# Side-chain swaps in a minibinder for a phosphoglycerate mutase family protein

The target is a phosphoglycerate mutase family protein from Propionibacteriales, and the starting design is a 93-residue minibinder.

Target sequence: MSSSIIHSTAPATRLVLLRHGQTDWNVAGRFQGQLDVGLNDVGRAQAEAAATAVQALAPDVVYSSNLSRALDTARLVTRTTGLEVNADERLQEINVGTWGGLTGTEMADREPGFAAALRNGTDFRRSPQGETADEVGTRMRLALTEIVGRHEGSTILVVSHGLAIRMACGYLLGWDFAHTWQLGPMGNCGWSVLVRTAERPWRLEAYNRVADVG

Starting design: MKELTPEEVMEIREFIVKRILEYLRENGLSDLSEEEKDKIAYEVIEEYLKENLGLDIDDYEIEVEIIIFDDFDGYDENGYGAFAQLKIKPKNQ

This is the structural model for those sequences.
Amino acid sequence: MSSSIIHSTAPATRLVLLRHGQTDWNVAGRFQGQLDVGLNDVGRAQAEAAATAVQALAPDVVYSSNLSRALDTARLVTRTTGLEVNADERLQEINVGTWGGLTGTEMADREPGFAAALRNGTDFRRSPQGETADEVGTRMRLALTEIVGRHEGSTILVVSHGLAIRMACGYLLGWDFAHTWQLGPMGNCGWSVLVRTAERPWRLEAYNRVADVG
Amino acid sequence: MKELTPEEVMEIREFIVKRILEYLRENGLSDLSEEEKDKIAYEVIEEYLKENLGLDIDDYEIEVEIIIFDDFDGYDENGYGAFAQLKIKPKNQ
């Protein structure tokens, strides 16, 4: 008789990936990348609304991008827990280089290939010094794998950015860019949950959950 | 018939984008059909020409393309952005 098909006795590892709250550049449609744009008042309210749901997931440890919009979101959602927020630059948004601050319309005028890539759903490098989405997916997967290795069997909260989290979800599941891009965008203060055990690879348990702000 | 300045064309494009994103947000949508995009764009163009310039949209040849894209810390809590490409010139008559 085989072993029970019941779940492993080792506790599951949960990875909760939370996008930062709104910034004024989110509202203006301006590319932020690794520029240090902070939360606006709506963003702070979004983080406070998400705090109850995030705390109900009972995180044991907190990591965040070191960009202030993410770090301040992390501090807001964990303010009553006593947990220290571990800043980690590997969790930053896609680097857009010299495209920082441009709108989509300005970018489309400046870069002929931008509109074509969007129409075709293909990856591209965001300015000569920037990243591709594939590079972000790779660095996020590596960073999160290392973080998970330090905290197996726990619930890990990671506060990061829209494209970074989207790519992380797909790349942890073993997807390439093309399949990962079929996920929709993450909302401000939206969160996703991945779960792993010794017997099961990563599973996407929830994607882009958002708290009611009222 | 007046040729629009690059600044006027850019302003129309920005208004189109704003209206598209507001519509997506208000209706909980992630995309629009080409017909819906065109309807919104033509409404914006007509309003701009009439209200700001005193011009009639029927005097112009118009080509508009709207691309809705996601990501890049884009607009609002749903994470979408858009841009518009616009060609607008007086008709031959």

The binder sits with Ile67 and Phe69 of its first strand, and Phe83 of its second, against a largely hydrophobic target patch around Leu118. The acidic stretch between those strands reaches toward target Arg19, Arg69 and Arg166. From the first helix, binder Met10 rests on target Thr105 and binder Arg13 pairs with target Asp109.

Every structure here, and every verdict on whether binding rises, falls or holds, is computed rather than measured.

## 1. L21R

Scoring of L21R against the target places it above the starting design in predicted binding. Leu21, in the binder's first helix, has no lasting target contact, whereas arginine hydrogen-bonds to the backbone of target Asn26 and Val27. Its long reach and hydrogen-bond donors probably explain the gain. This mutant becomes the working design.

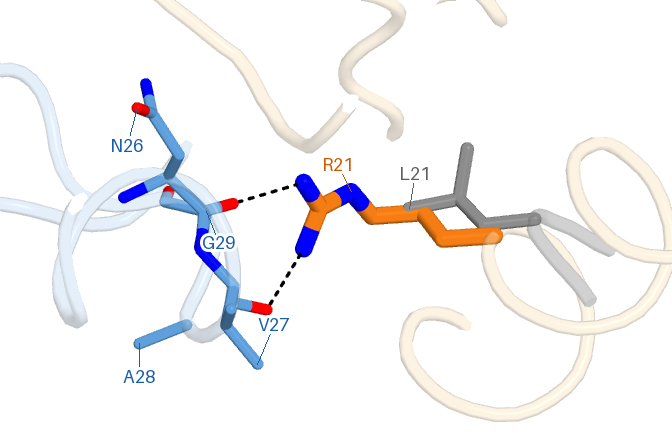
L21R beside target Asn26 to Gly29, with the old side chain gray, the new one orange and target residues blue. Only one of the repeated predictions is pictured each time, with dashes for its possible hydrogen bonds; the text goes by what most predictions agree on, which may be fewer bonds.

## 2. F83A

In simulations of the complex, the F83A variant is predicted to bind about as favorably as the working design. On the binder's second strand, alanine keeps contact with target Gly104 and Thr105 but gives up Ala108, Phe114, Ala115 and Leu118. The contacts do not explain why losing so much packing costs so little. The swap is not kept.

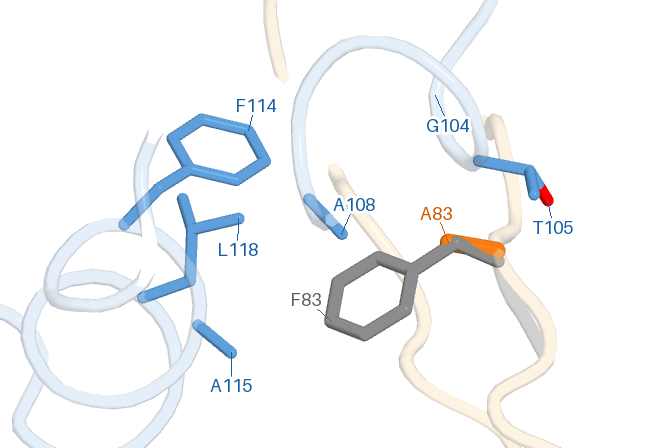
F83A with target Gly104, Thr105, Phe114 and Leu118.

## 3. E14N+Y75Q

Versus the working design, E14N+Y75Q is predicted to bind about equally well. Binder position 14, in the first helix, loses a hydrogen bond to target Thr103 but also sheds a negative charge near target Glu106, effects that may cancel. In the binder loop, Tyr75 leans on target Val27, while glutamine only grazes Arg19 and Asn26. Neither swap is kept.

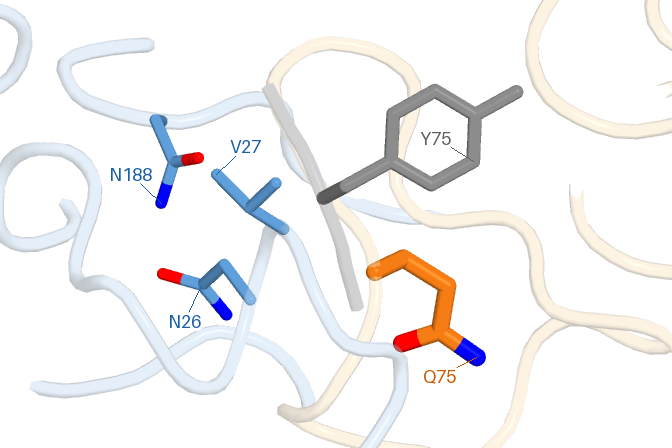
Y75Q with target Asn26, Val27 and Asn188.

## 4. Y75A+G81N

Following Y75A+G81N, the binder is expected to hold the target more tightly. Loop position 75 moves its packing from target Val27 to Gly29. On the second strand, asparagine adds a hydrogen bond to the backbone of that same Gly29, where binder Gly81 had no stable contact. A closer fit along this target loop may be the reason, though the swaps cannot be credited separately. Both enter the working design.

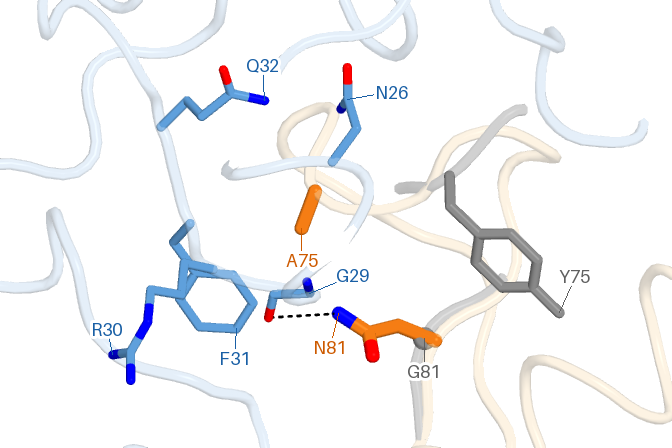
Y75A+G81N near target Asn26 and Gly29 to Gln32, with the old binder laid onto the new pose.

## 5. E14Y+A84V

Scoring puts E14Y+A84V below the working design in predicted binding. Tyrosine drops binder Glu14's bond to target Thr103, while binder strand position 84 keeps its backbone bond to target Thr105. Asparagine at 14 lost the same contact without net harm, so added bulk is a likelier cause, especially as binder Met10 and Ile67 also lose packing. The pair is dropped.

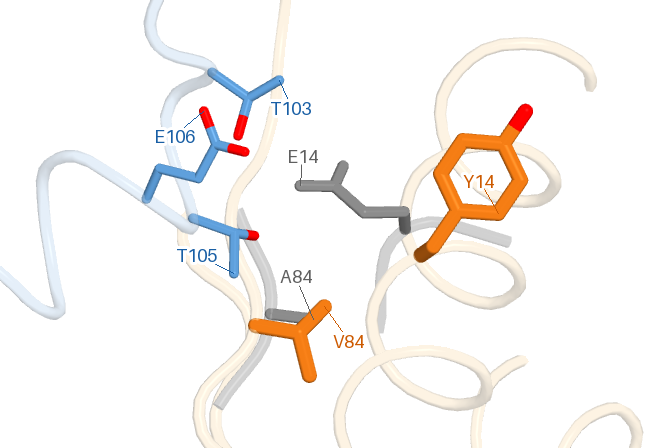
E14Y+A84V with target Thr103, Thr105 and Glu106.

## 6. R21K+F69Y

In simulations, the R21K+F69Y variant is predicted to bind less favorably than the working design. Lysine keeps the charge of binder Arg21 but loses its bonds to the target backbone, only brushing Val27. On the binder's first strand, tyrosine retains target Leu118 but loses Phe114, perhaps because a hydroxyl suits this nonpolar patch poorly. Either swap could be responsible, and neither stays.

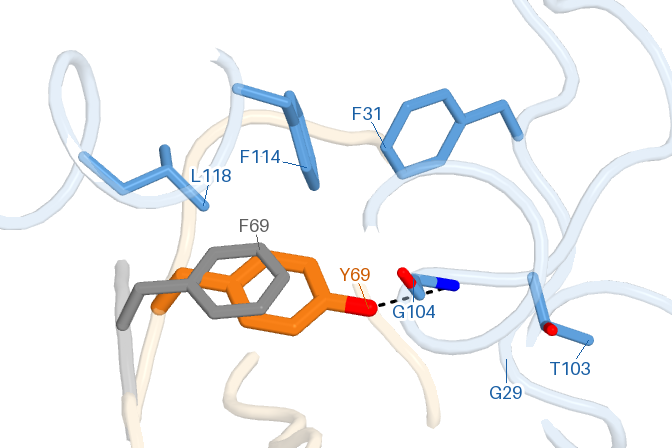
F69Y with target Phe31, Phe114 and Leu118.

## 7. E77K+A82D

Versus the working design, E77K+A82D is predicted to bind worse. Binder loop position 77 only skims the target around Gly187 and Asn188 with either charge. Strand position 82 loses its faint contact with target Gly104 and Thr105, and binder Glu14 lets go of target Thr103. Lysine may be unwelcome near this arginine-rich site, but the contacts give no firm explanation. Both swaps are discarded.

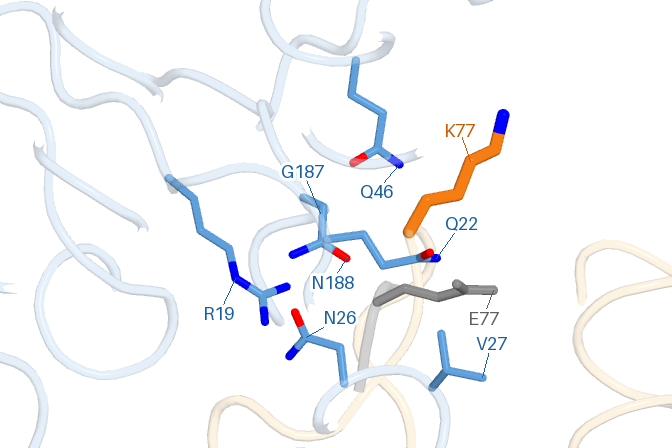
E77K with target Arg19, Gln46, Gly187 and Asn188.

## 8. R21F

Following R21F, the binder is expected to hold the target less tightly. The ring packs on target Gly29 but cannot replace arginine's hydrogen bonds to the Asn26 and Val27 backbone. Leucine and lysine also lack those bonds, suggesting that they matter more here than bulk or charge alone. Binder Arg21 stays.

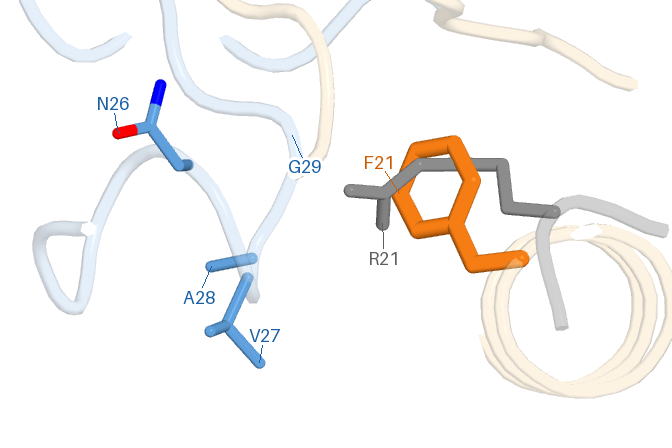
R21F with target Asn26 to Gly29.

## 9. M10L+N81F

Scoring ranks M10L+N81F below the working design in predicted binding. At binder position 10, the shorter leucine scarcely reaches target Thr105. At 81, phenylalanine trades the hydrogen bond to the target's Gly29 backbone for packing on Gly29, Phe31 and Gly104. The new packing apparently fails to cover the combined losses, and the mutant is set aside.

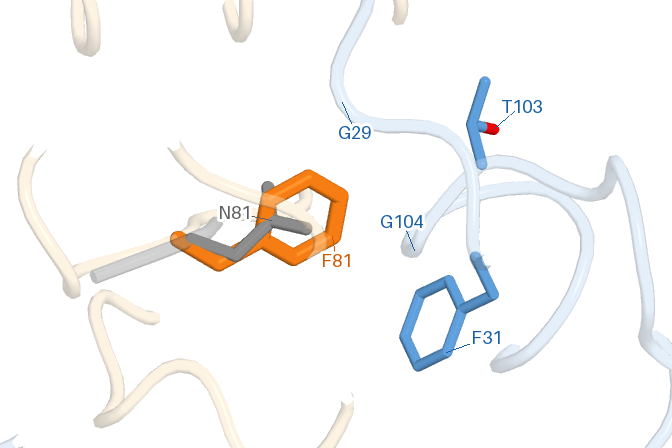
N81F with target Gly29, Phe31, Thr103 and Gly104.

## 10. D71E

In simulations, the D71E variant is expected to bind about as favorably as the working design. Asp71, in the binder loop, lightly touches target Arg19 and Arg166, while the longer glutamate packs on Phe124 and forms a salt bridge with Arg126. Desolvation, or binder Asp70 leaving target Trp181, may offset that gain. Aspartate is retained.

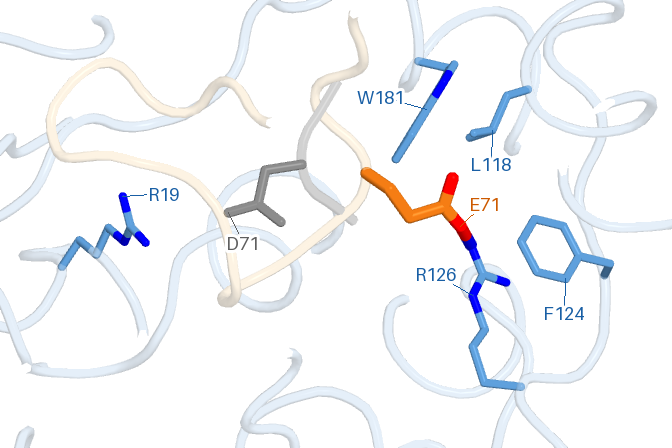
D71E with target Phe124, Arg126 and Trp181.

## 11. F72M

Versus the working design, F72M is predicted to bind about equally well. In the binder loop, Phe72 lies against target Phe31, Phe114 and Arg126, whereas the flexible methionine settles on Leu163. The aromatic ring seems dispensable, but the swap offers no advantage and is not kept.

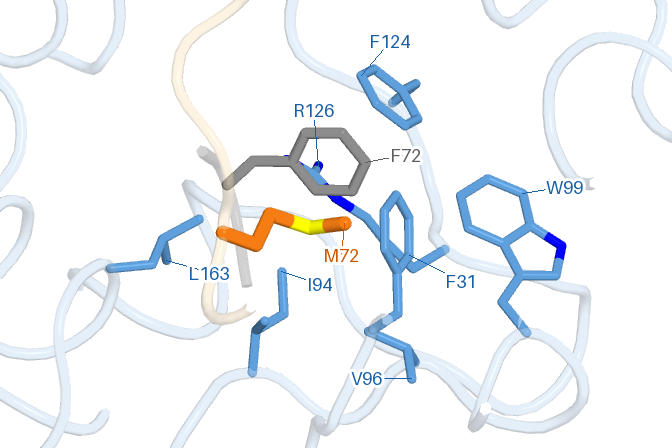
F72M with target Phe31, Arg126 and Leu163.

## 12. E14N+F72G

Following E14N+F72G, the binder is expected to hold the target about as tightly as the working design does. Binder position 14 again lets go of target Thr103. Gly72 gives up the ring's packing, but its backbone bonds to target Arg19, and binder Asp71 pairs with target Arg126. These polar contacts may compensate. The working design is unchanged.

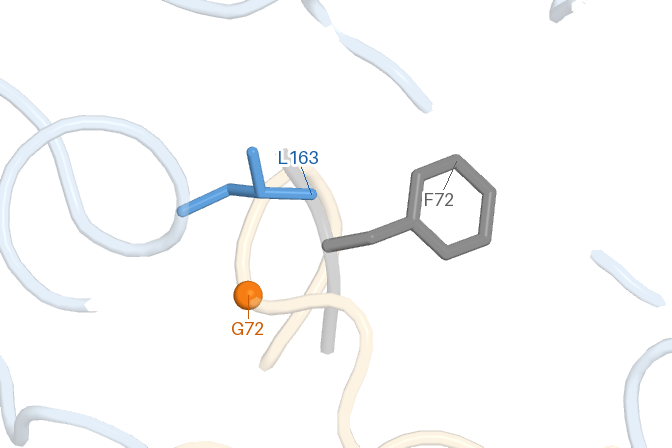
F72G near target Leu163, with the old binder laid onto the new pose.

## 13. M10S+I67F

Scoring leaves M10S+I67F below the working design in predicted binding. Serine at binder position 10 loses methionine's packing on target Thr105. On the first strand, Phe67 keeps target Ala115 and Arg119 but misses Leu118, which isoleucine reaches. Either loss of nonpolar contact could explain the drop, and neither swap is adopted.

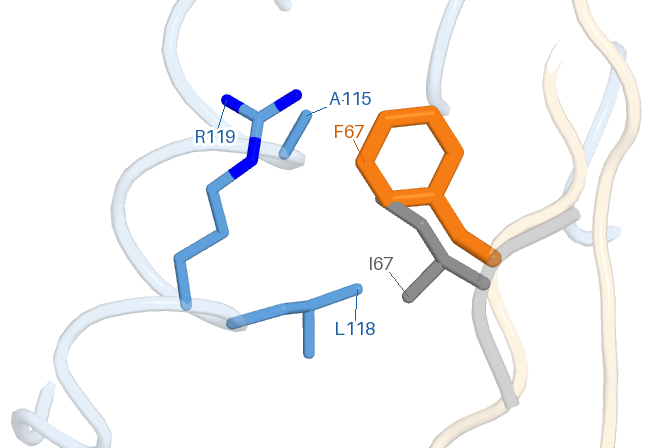
I67F with target Ala115, Leu118 and Arg119.

## 14. Y80W

In simulations, the Y80W variant is predicted to bind about as favorably as the working design. Both rings on the binder's second strand pack on target Pro185. Proline pairs well with aromatic faces, and the larger ring finds no additional partner. Tyrosine stays.

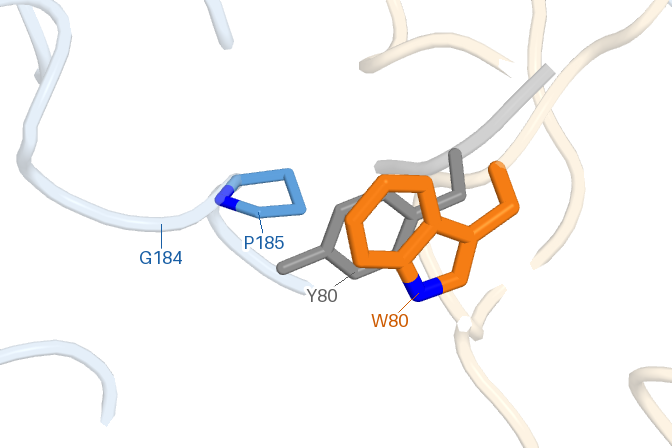
Y80W with target Gly184 and Pro185.

## 15. D73W+D76Q

Versus the working design, D73W+D76Q is predicted to bind worse. Binder Asp73 now bonds to the backbone of target Gln32; Trp73 instead packs on Phe31 and bonds through its own backbone to Arg19 and Asn26. Binder position 76 loses its slight contacts. Removing two loop acids near target arginines plausibly hurts, and the pair is dropped.

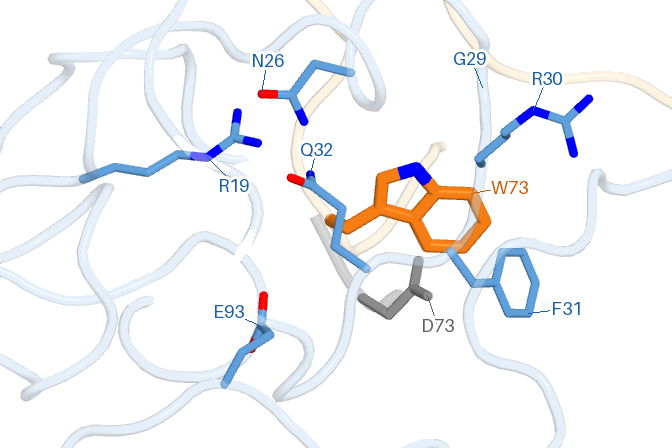
D73W with target Arg19, Asn26, Phe31 and Gln32.

## 16. F69A+A75P

Following F69A+A75P, the binder is expected to hold the target far less tightly. Alanine at binder position 69 loses target Phe114 and hardly reaches Leu118. Pro75 leaves target Gly29 and only grazes Asn26 and Asn188. An emptied hydrophobic contact and a stiffened loop could both contribute to the large drop. Neither swap is kept.

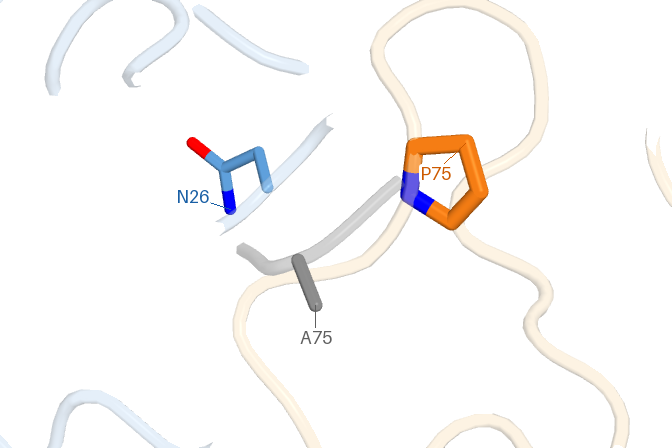
A75P near target Asn26, with the old binder laid onto the new pose.

## 17. F72G+F83A

Scoring places F72G+F83A above the working design in predicted binding. Both binder rings give up their packing, including on target Phe114. Gly72 forms a backbone-to-backbone bond with target Leu163, while Ala83 just brushes Gly104, Thr105 and Ala108. Target Arg119 exchanges its salt bridge with binder Glu65 for one with Asp31 and bonds to the binder's Ile68 backbone.

Neither swap helped in its earlier mutant, so removing both rings may let the binder settle differently. Both join the working design.

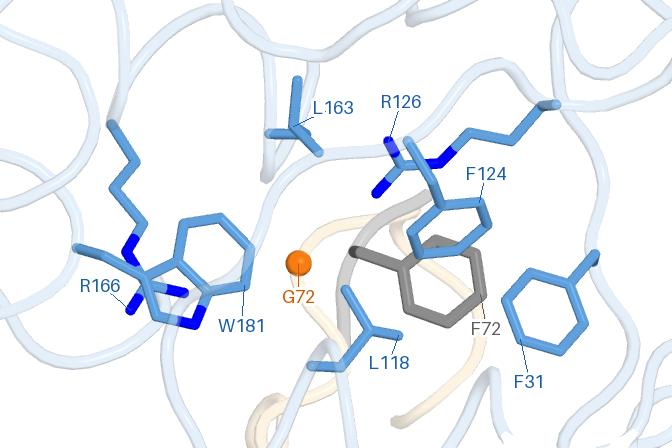
F72G with target Phe31, Arg126 and Leu163.

## 18. V17I

In simulations, the V17I variant is predicted to bind less favorably than the working design. In the binder's first helix, valine grazes target Thr105, and isoleucine grazes both Thr103 and Thr105. So small a difference in contacts does not explain the loss. Valine stays.

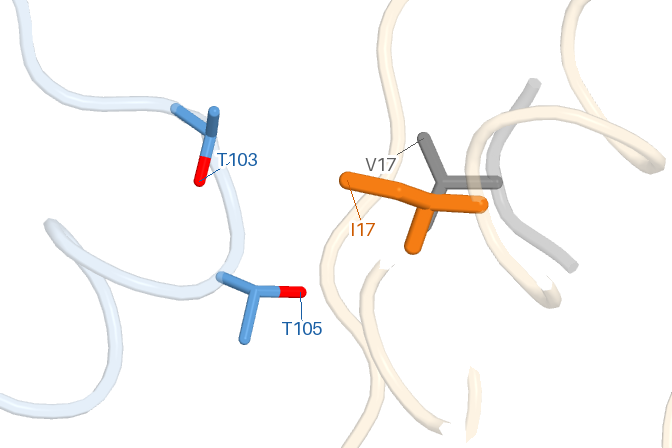
V17I with target Thr103 and Thr105.

## What the target favors

The best design carries L21R+F72G+Y75A+G81N+F83A. It is predicted to bind far better than the start, with a confidently modelled interface.

Final design: MKELTPEEVMEIREFIVKRIREYLRENGLSDLSEEEKDKIAYEVIEEYLKENLGLDIDDYEIEVEIIIFDDGDGADENGYNAAAQLKIKPKNQ

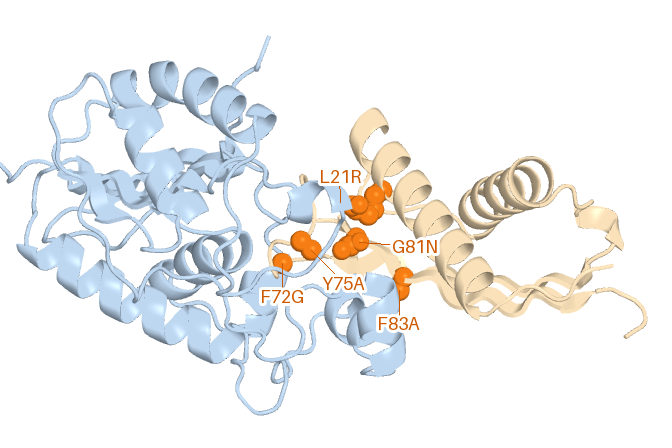
The final complex, with the target pale blue, the binder pale orange and side chains that differ from the start as orange spheres.

The predictions favor hydrogen-bond donors aimed at the target backbone from Asn26 to Gly29. Arginine at binder position 21 has the clearest support, while Asn81 helped in partnership with Ala75.

They also favor a hydrophobic anchor at binder Phe69, which in the final model contacts target Phe31, Gly104, Phe114, Ala115, Leu118 and Arg119. Binder Ile67 packs on target Ala115, Met10 on Thr105, and an aromatic ring at 80 on Pro185. Small residues at binder positions 72 and 83 are favored together.

An acidic, flexible binder loop appears to suit the site. Its Asp70 and Asp73 pair with target Arg166 and Arg126, and its backbone bonds to target Arg19, Asn26, Leu163 and Asn188. Elsewhere, binder Arg13 and Asp31 pair with target Asp109 and Arg119.

The predictions argue against phenylalanine at binder position 21 and isoleucine at 17. On the weaker evidence of paired swaps, they also discourage replacing Met10, Ile67, Phe69 or Asn81, putting proline at 75, or stripping the loop of its acids.